A phenylalanine on an open β-strand edge marks this site on molybdopterin adenylyltransferase from Actinomycetales. Beside it runs a helix bearing leucines, an arginine and a threonine.

Target sequence: MSVAAIPESADILETEIRDALGAGARFILVLGGSGFGVGNYAPEVVRSLVEVEIPGIAEQIRAHGLTNTPLSGLSREVVGVTARDSSGALLVSSPGSRGGALDTLEVVTPLLGAIFHQLDEER

Starting minibinder: MEKLKAHAIGSEDSSDDVELIIKGKIYILLLDGKYYYRDPDDESGKWHEITEEEFEKLKEKLNQ

A model of the two together, with the target as the first chain:
Amino acid sequence: MSVAAIPESADILETEIRDALGAGARFILVLGGSGFGVGNYAPEVVRSLVEVEIPGIAEQIRAHGLTNTPLSGLSREVVGVTARDSSGALLVSSPGSRGGALDTLEVVTPLLGAIFHQLDEER
Amino acid sequence: MEKLKAHAIGSEDSSDDVELIIKGKIYILLLDGKYYYRDPDDESGKWHEITEEEFEKLKEKLNQ
């Protein structure tokens, strides 16, 4: 390998996330790029942008996906917040398949109230 | 959830047909040419497939 394995699209993804944050998005779902093969860097990009990772939610997503497929364990989702207060947004790296995305939303969307309540209380 | 702004981003294997809207009690998703909604009062968290017509009607309610 003669060149760094971090492709240009990782920079594009980071830019898209930062643009959404700048536009006021507080829940950002990143679909795809969550496997372990070449070009799968969404978990790394998300991890680089969060101040606090919430690994329990990622564990819940994979556990939920296991009820549908043993392949859920191959995914490397990351969940975290960009700040510890009301300026923070929730970032979620999710599988890109329809089933994986729905599994992620089924776990995360019931938790949104509790997450943002806590962030907004910390001010 | 009235102040929440949600956004979905497709990475390398994404399509232009991804749209996630969570505002108030309206939780809707366009993904891979299919449409979904979630009842926020349903504690199971399930998302249900709906028609394009139903998705657009829910989306129109956000502008009212």
């Amino acid at each position: 390998m003669s060149v760094a394995a971090i492709p240009e699209s990782a920079d594009i993804l980071e830019t898209e996330i930062r643009d959404a944050l700048g536009a006021g998005a507080r829940f950002i779902l990143v679909l795809g790029g969550s496997g372990f093969g070449v070009g799968n860097y969404a978990p790394e990009v998300v991890r680089s942008l969060v101040e606090v990772e919430i690994p329990g939610i990622a564990e819940q997503i994979r556990a939920h996906g296991l009820t549908n497929t043993p392949l859920s364990g191959l995914s490397r989702e990351v969940v975290g917040v960009t700040a510890r207060d009301s300026s923070g947004a929730l970032l979620v790296s999710s599988p890109g398949s329809r089933g994986g995305a729905l599994d992620t939303l089924e776990v995360v969307t019931p938790l949104l109230g509790a997450i943002f309540h806590q962030l907004d209380e910390e001010r | 959830m009235e102040k929440l702004k949600a956004h979905a981003i497709g990475s390398e294997d994404s399509s232009d047909d991804v749209e996630l809207i969570i505002k108030g009690k309206i939780y809707i998703l366009l993904l891979d040419g299919k449409y979904y909604y979630r009842d926020p009062d349903d504690e199971s968290g399930k998302w249900h497939e709906i028609t394009e017509e139903e998705f657009e009607k829910l989306k129109e309610k956000l502008n009212q």

The binder's first strand pairs with target residues Arg26 to Leu31, including that phenylalanine, Phe27, while its other strands face the helix. All structures and changes in binding here come from computation, not experiment. Each mutant is compared with the parent sequence, meaning the best design so far.

## Mutant 1: A6V+S11Y

On the binder's first strand, Ala6 touches target Phe27, and Ser11 hydrogen-bonds to the target backbone at Leu31, Gly32 and Gly33. The result is a predicted loss. Val6 keeps Phe27 and Tyr11 reaches the target's Ile6 to Glu8, but Ser11's hydrogen bonds are gone. Frayed strand pairing may be the cost, rather than either side chain as such.

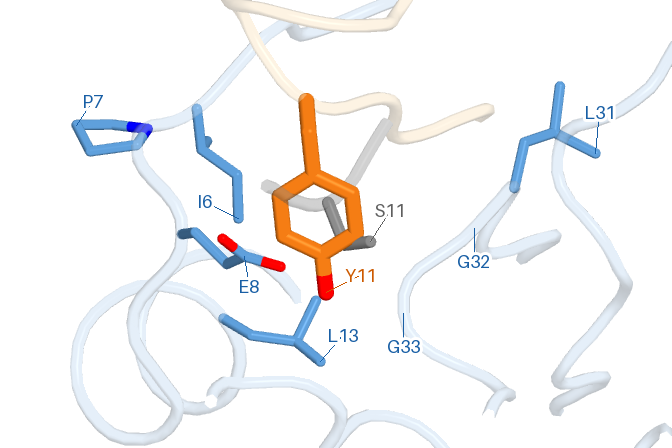
S11Y, with the old side chain gray, the new one orange, and target residues including Ile6, Glu8 and Leu31 blue. Throughout, dashed lines are the polar contacts of just the one model drawn; a bond that most other predictions lack is treated as absent in the text.

## Mutant 2: G10N+K34I+W47F

Binder Gly10 grazes target Leu31, Lys34 sits against the like-charged target Arg98, and loop residue Trp47 covers the target helix at Leu102, Leu105, Glu106 and Thr109. A large predicted loss follows. Asn10 and Ile34 keep their neighbours, but Phe47 reaches only the leucines, suggesting that the smaller ring covers too little helix.

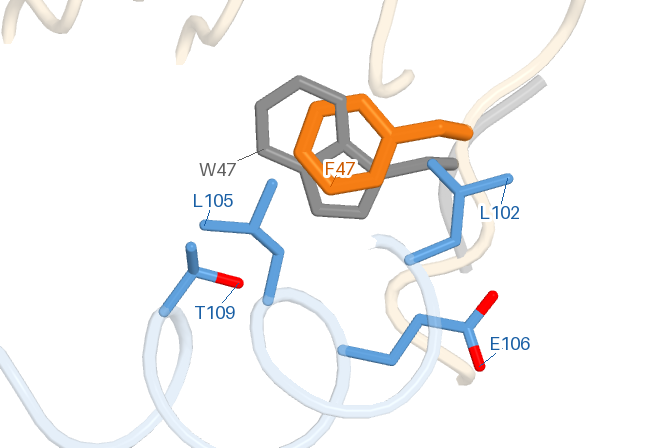
W47F beside target Leu102, Leu105, Glu106 and Thr109.

## Mutant 3: E12G+R38Q+W47F

Along with Trp47, this changes binder Glu12, a loop residue skimming target Gly39, and fourth-strand Arg38, which contacts target Thr109 and Pro110. It comes out as a predicted loss. Gly12 gains a backbone bond to target Ile6, but Gln38 gives up Pro110, and Phe47 spans the helix without hydrogen-bonding to Thr109. A looser hold on the helix is plausible.

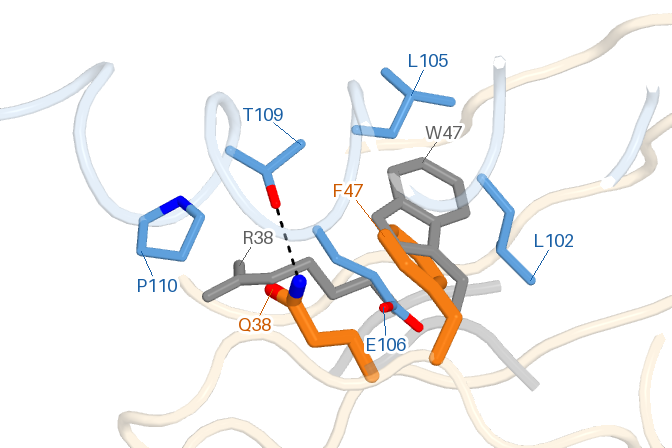
W47F+R38Q along the target helix from Leu102 to Pro110.

## Mutant 4: L31I+W47F

The binder's third-strand Leu31 rests on target Arg98, with binder Trp47 farther along the same helix. The predicted loss is large. Ile31 retains Arg98, while Phe47 loses target Glu106 and the bond to Thr109. Suspicion falls on the recurring W47F, although it is not tested alone.

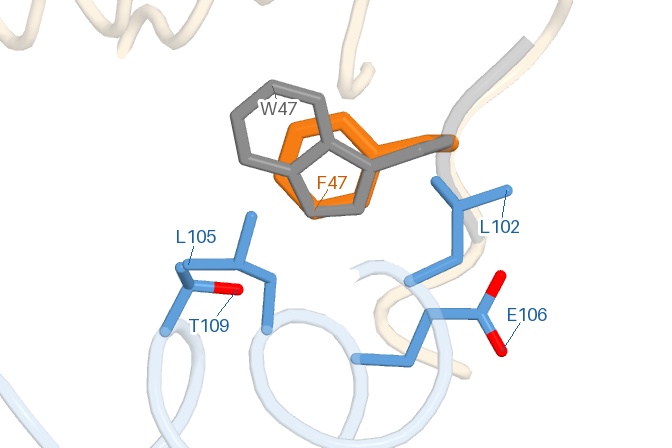
W47F facing target Leu102, Leu105, Glu106 and Thr109.

## Mutant 5: D13H+L31A

Binder loop residue Asp13 lightly brushes target Gly32 and Gly33, and binder Leu31 meets target Arg98. Changing both gives a large predicted loss, and the binder cannot be placed reliably. Alanine may leave a gap against the arginine, but there are no trustworthy contacts to check.

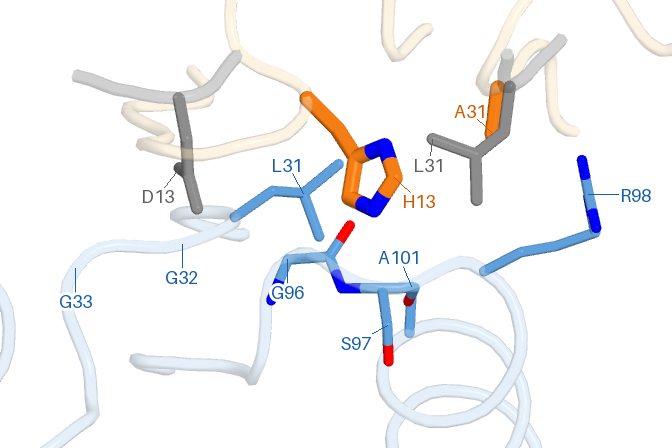
D13H+L31A laid onto the parent's pose, near target Gly32, Gly33 and Arg98.

## Mutant 6: K5Y+E12Q

The binder's first-strand Lys5 lies along the target's Ala23 to Ala25 and pairs with Arg26 and Phe27, while binder Glu12 hardly reaches target Gly39. Predicted binding is essentially unchanged, so the parent sequence stays. Tyr5 preserves the pairing and Gln12 bonds to Gly39's backbone. Position 5 may work mainly through its main chain.

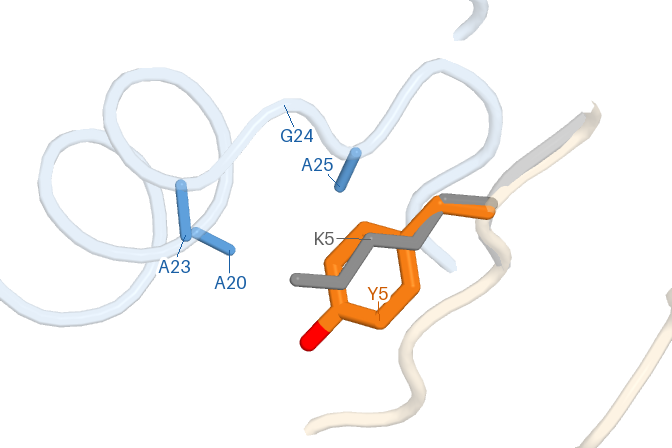
K5Y near target Ala20, Ala23, Gly24 and Ala25.

## Mutant 7: A6L+R38I

Binder Ala6 sits against target Phe27, and binder Arg38 hydrogen-bonds to target Thr109. This pair brings a large predicted loss, with no dependable model of the complex. Leucine might crowd the paired strands, and isoleucine's side chain cannot hydrogen-bond, but both explanations are guesses.

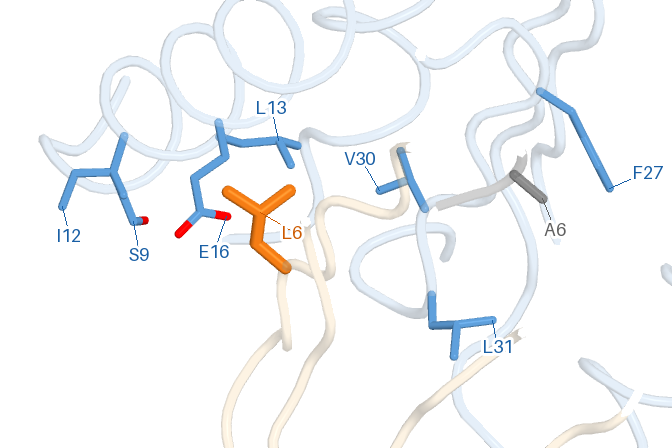
A6L laid onto the parent's pose, with target residues including Leu13, Phe27 and Val30.

## Mutant 8: E12R+L29T+Y36V

Besides peripheral Glu12, two binder sheet residues change: Leu29, which touches target Leu105, and Tyr36, which bonds to target Arg98 and leans on Leu102. The outcome is a large predicted loss with no settled binding mode. Shortening two helix-facing side chains probably removes needed packing.

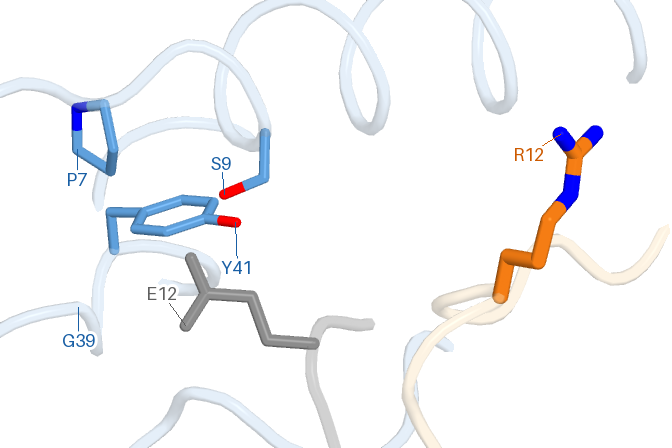
E12R laid onto the parent's pose, near target Pro7, Ser9, Gly39 and Tyr41.

## Mutant 9: G10N+E12G+L31I

Binder Gly10 and Glu12 make only glancing contacts, and binder Leu31 lies against target Arg98. Together the mutations yield a predicted gain, and all three enter the parent sequence. Ile31 keeps Arg98, binder Ser11 picks up target Leu13, and binder Trp47 loses its hydrogen bond to target Thr109.

These small shifts don't explain the gain. They do suggest that tryptophan's bulk matters more than that bond. Each of these mutations has already appeared in a losing mutant, always alongside W47F.

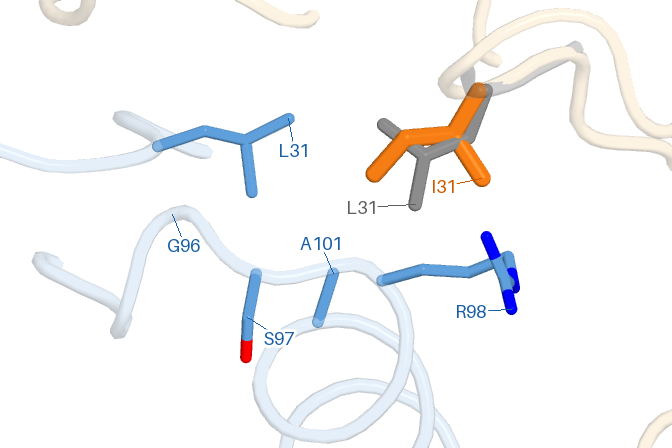
L31I beside target Gly96, Ser97, Arg98 and Ala101.

## Mutant 10: K5R+D13E+L29E

Binder Lys5 lines the target loop at Gly24, Asp13 now has no stable partner, and binder Leu29 meets target Leu105. The prediction is a large loss, leaving the binder's position uncertain. The likeliest cause is glutamate at position 29, since burying a charge against leucine is costly.

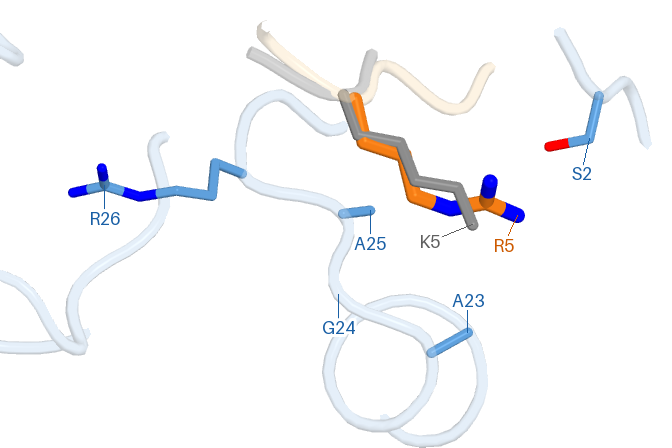
K5R near target Ser2 and Ala23 to Arg26.

## Mutant 11: K5R+L20E

Lys5 changes again, now with the binder's second-strand Leu20, which nestles among target Phe27, Leu29 and Leu105. Another large predicted loss results, without a credible docked structure. A carboxylate should suit that greasy patch poorly, though K5R, shared with the previous mutant, cannot be cleared.

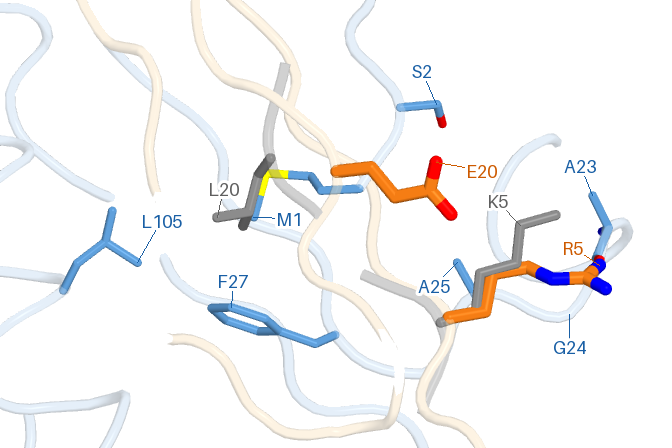
K5R+L20E with target residues including Gly24, Phe27 and Leu105.

## Mutant 12: A8V+S11Y

On the binder's first strand, Ala8 only just reaches target Leu29, while Ser11 touches target Leu13 and bonds to Leu31 and Gly32. This combination scores a predicted gain and becomes the parent sequence.

Val8 fits against target Val3, Leu29 and Leu31. Tyr11 contacts target Ile6, Glu8, Leu13, Gly32 and Gly33, and bonds to the backbones of Ser9 and Gly39. Unlike in mutant 1, it keeps the pairing with target Leu31. Valine favors strands and may help hold this one in place for the ring, though the inherited mutations could also contribute.

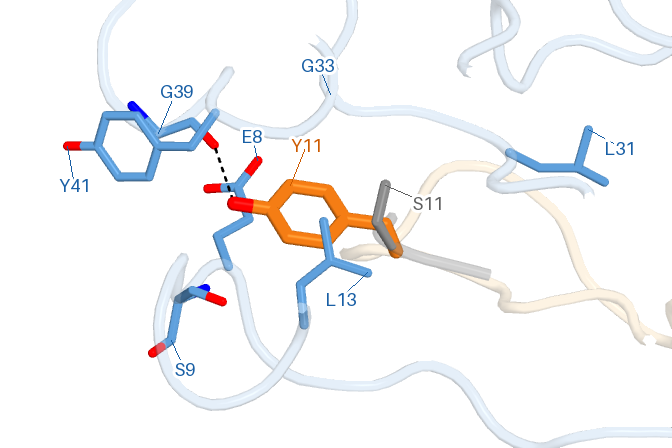
S11Y among target Glu8, Ser9, Leu13, Leu31 and Gly39.

## Mutant 13: R38Q+P40L

Binder Arg38 lies across target Thr109 and Pro110, whereas the binder's loop residue Pro40 has no lasting contact. The pair produces a predicted loss. Gln38 keeps only the hydrogen bond to Thr109, and Leu40 takes over the packing. Perhaps that is a poor substitute for arginine's long side chain, or the loop needs proline's stiffness.

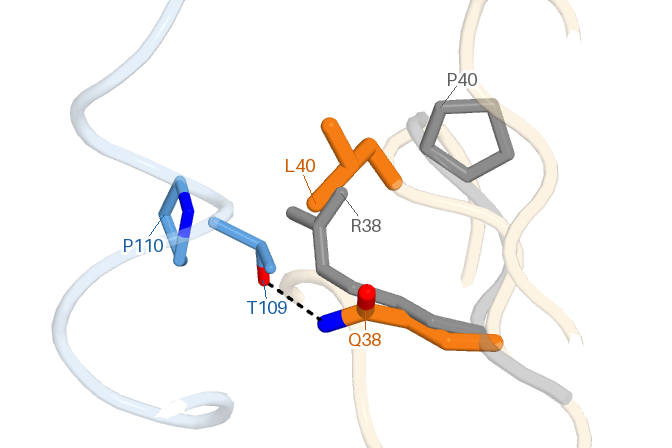
R38Q+P40L beside target Thr109 and Pro110.

## Mutant 14: K5N+Y27V

Binder Lys5 bonds to the backbone of target Ala23, and the binder's third-strand Tyr27 touches target Thr109. Here the predicted loss is large. Asn5 keeps the strand pairing and bonds to target Gly24 instead, and Val27 still meets Thr109. Other binder residues lose packing with target Arg26, Thr109 and Leu112, hinting at a looser fit, but the contacts hardly account for so big a drop.

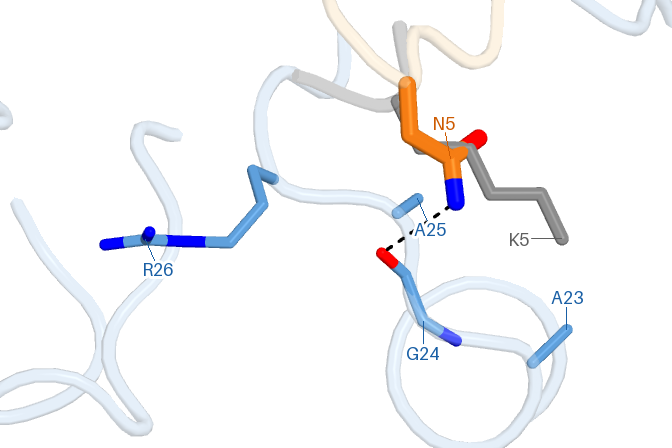
K5N beside target Ala23 to Arg26.

## Mutant 15: Y11A+K34F+G45L

Binder Tyr11 sits among the target loops near Leu13, Lys34 touches target Arg98, and loop residue Gly45 grazes target Glu106 and Pro110. A predicted loss results. Phe34 keeps Arg98 and Leu45 meets Pro110, but Ala11 retains only Leu13 and the strand pairing. Losing the ring's broad contact probably outweighs the additions.

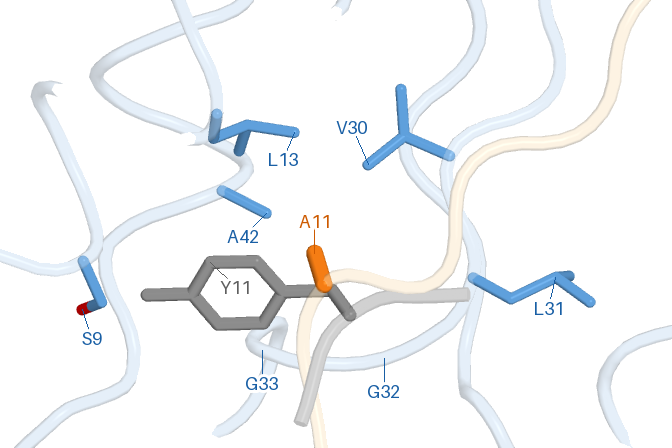
Y11A with target Ser9, Leu13 and Val30 to Gly33.

## Mutant 16: P40L+K46R+K61E

In the binder, loop residue Lys46 now scarcely meets target Glu106, and neither Pro40 nor helical Lys61 has a steady target partner. The mutant shows a large predicted loss. Leu40 reaches target Thr109 and Pro110, while Arg46 and Glu61 make no lasting contact. Binder Arg38 loses its Thr109 packing and binder Trp47 its bonds to the helix, so leucine may be disturbing its neighbours.

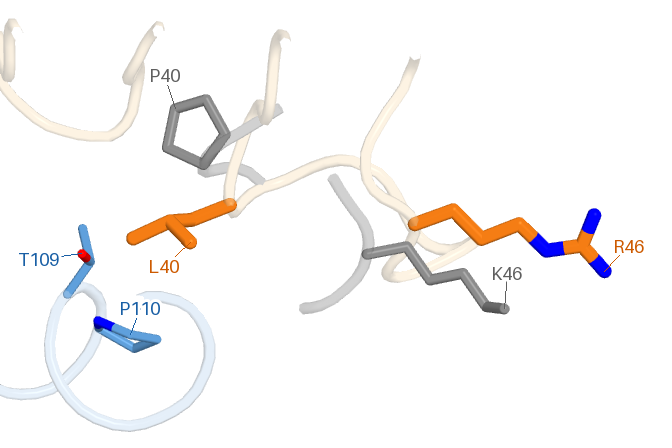
P40L+K46R near target Thr109 and Pro110, with the old binder laid onto the new pose.

## The resulting design

The best design overall is mutant 12, which carries A8V+G10N+S11Y+E12G+L31I. It is a predicted gain over the start, with a confidently modelled interface.

Final sequence: MEKLKAHVINYGDSSDDVELIIKGKIYILLIDGKYYYRDPDDESGKWHEITEEEFEKLKEKLNQ

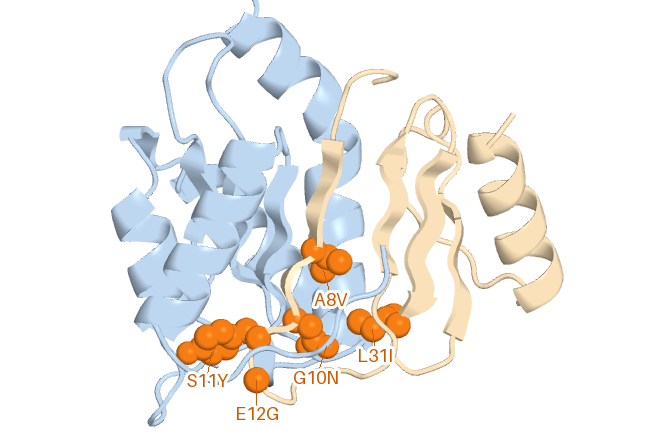
The final complex, with the target pale blue, the binder pale orange and the mutated side chains as orange spheres.

The predictions favor a binder whose positions 5 to 11 pair without interruption along the target's Arg26 to Leu31. On that strand they favor a compact hydrophobe such as valine at 8 together with tyrosine at 11, provided the backbone pairing survives. Position 6 is probably best left small.

Against the target helix, they favor hydrophobic side chains at binder positions 20, 29 and 31, tyrosines at 27 and 36, arginine at 38 and tryptophan at 47. They disfavor carboxylates facing target Leu105, smaller side chains over the helix, and leucine in place of binder Pro40. Every mutant combines several mutations, so each single-position preference remains an inference.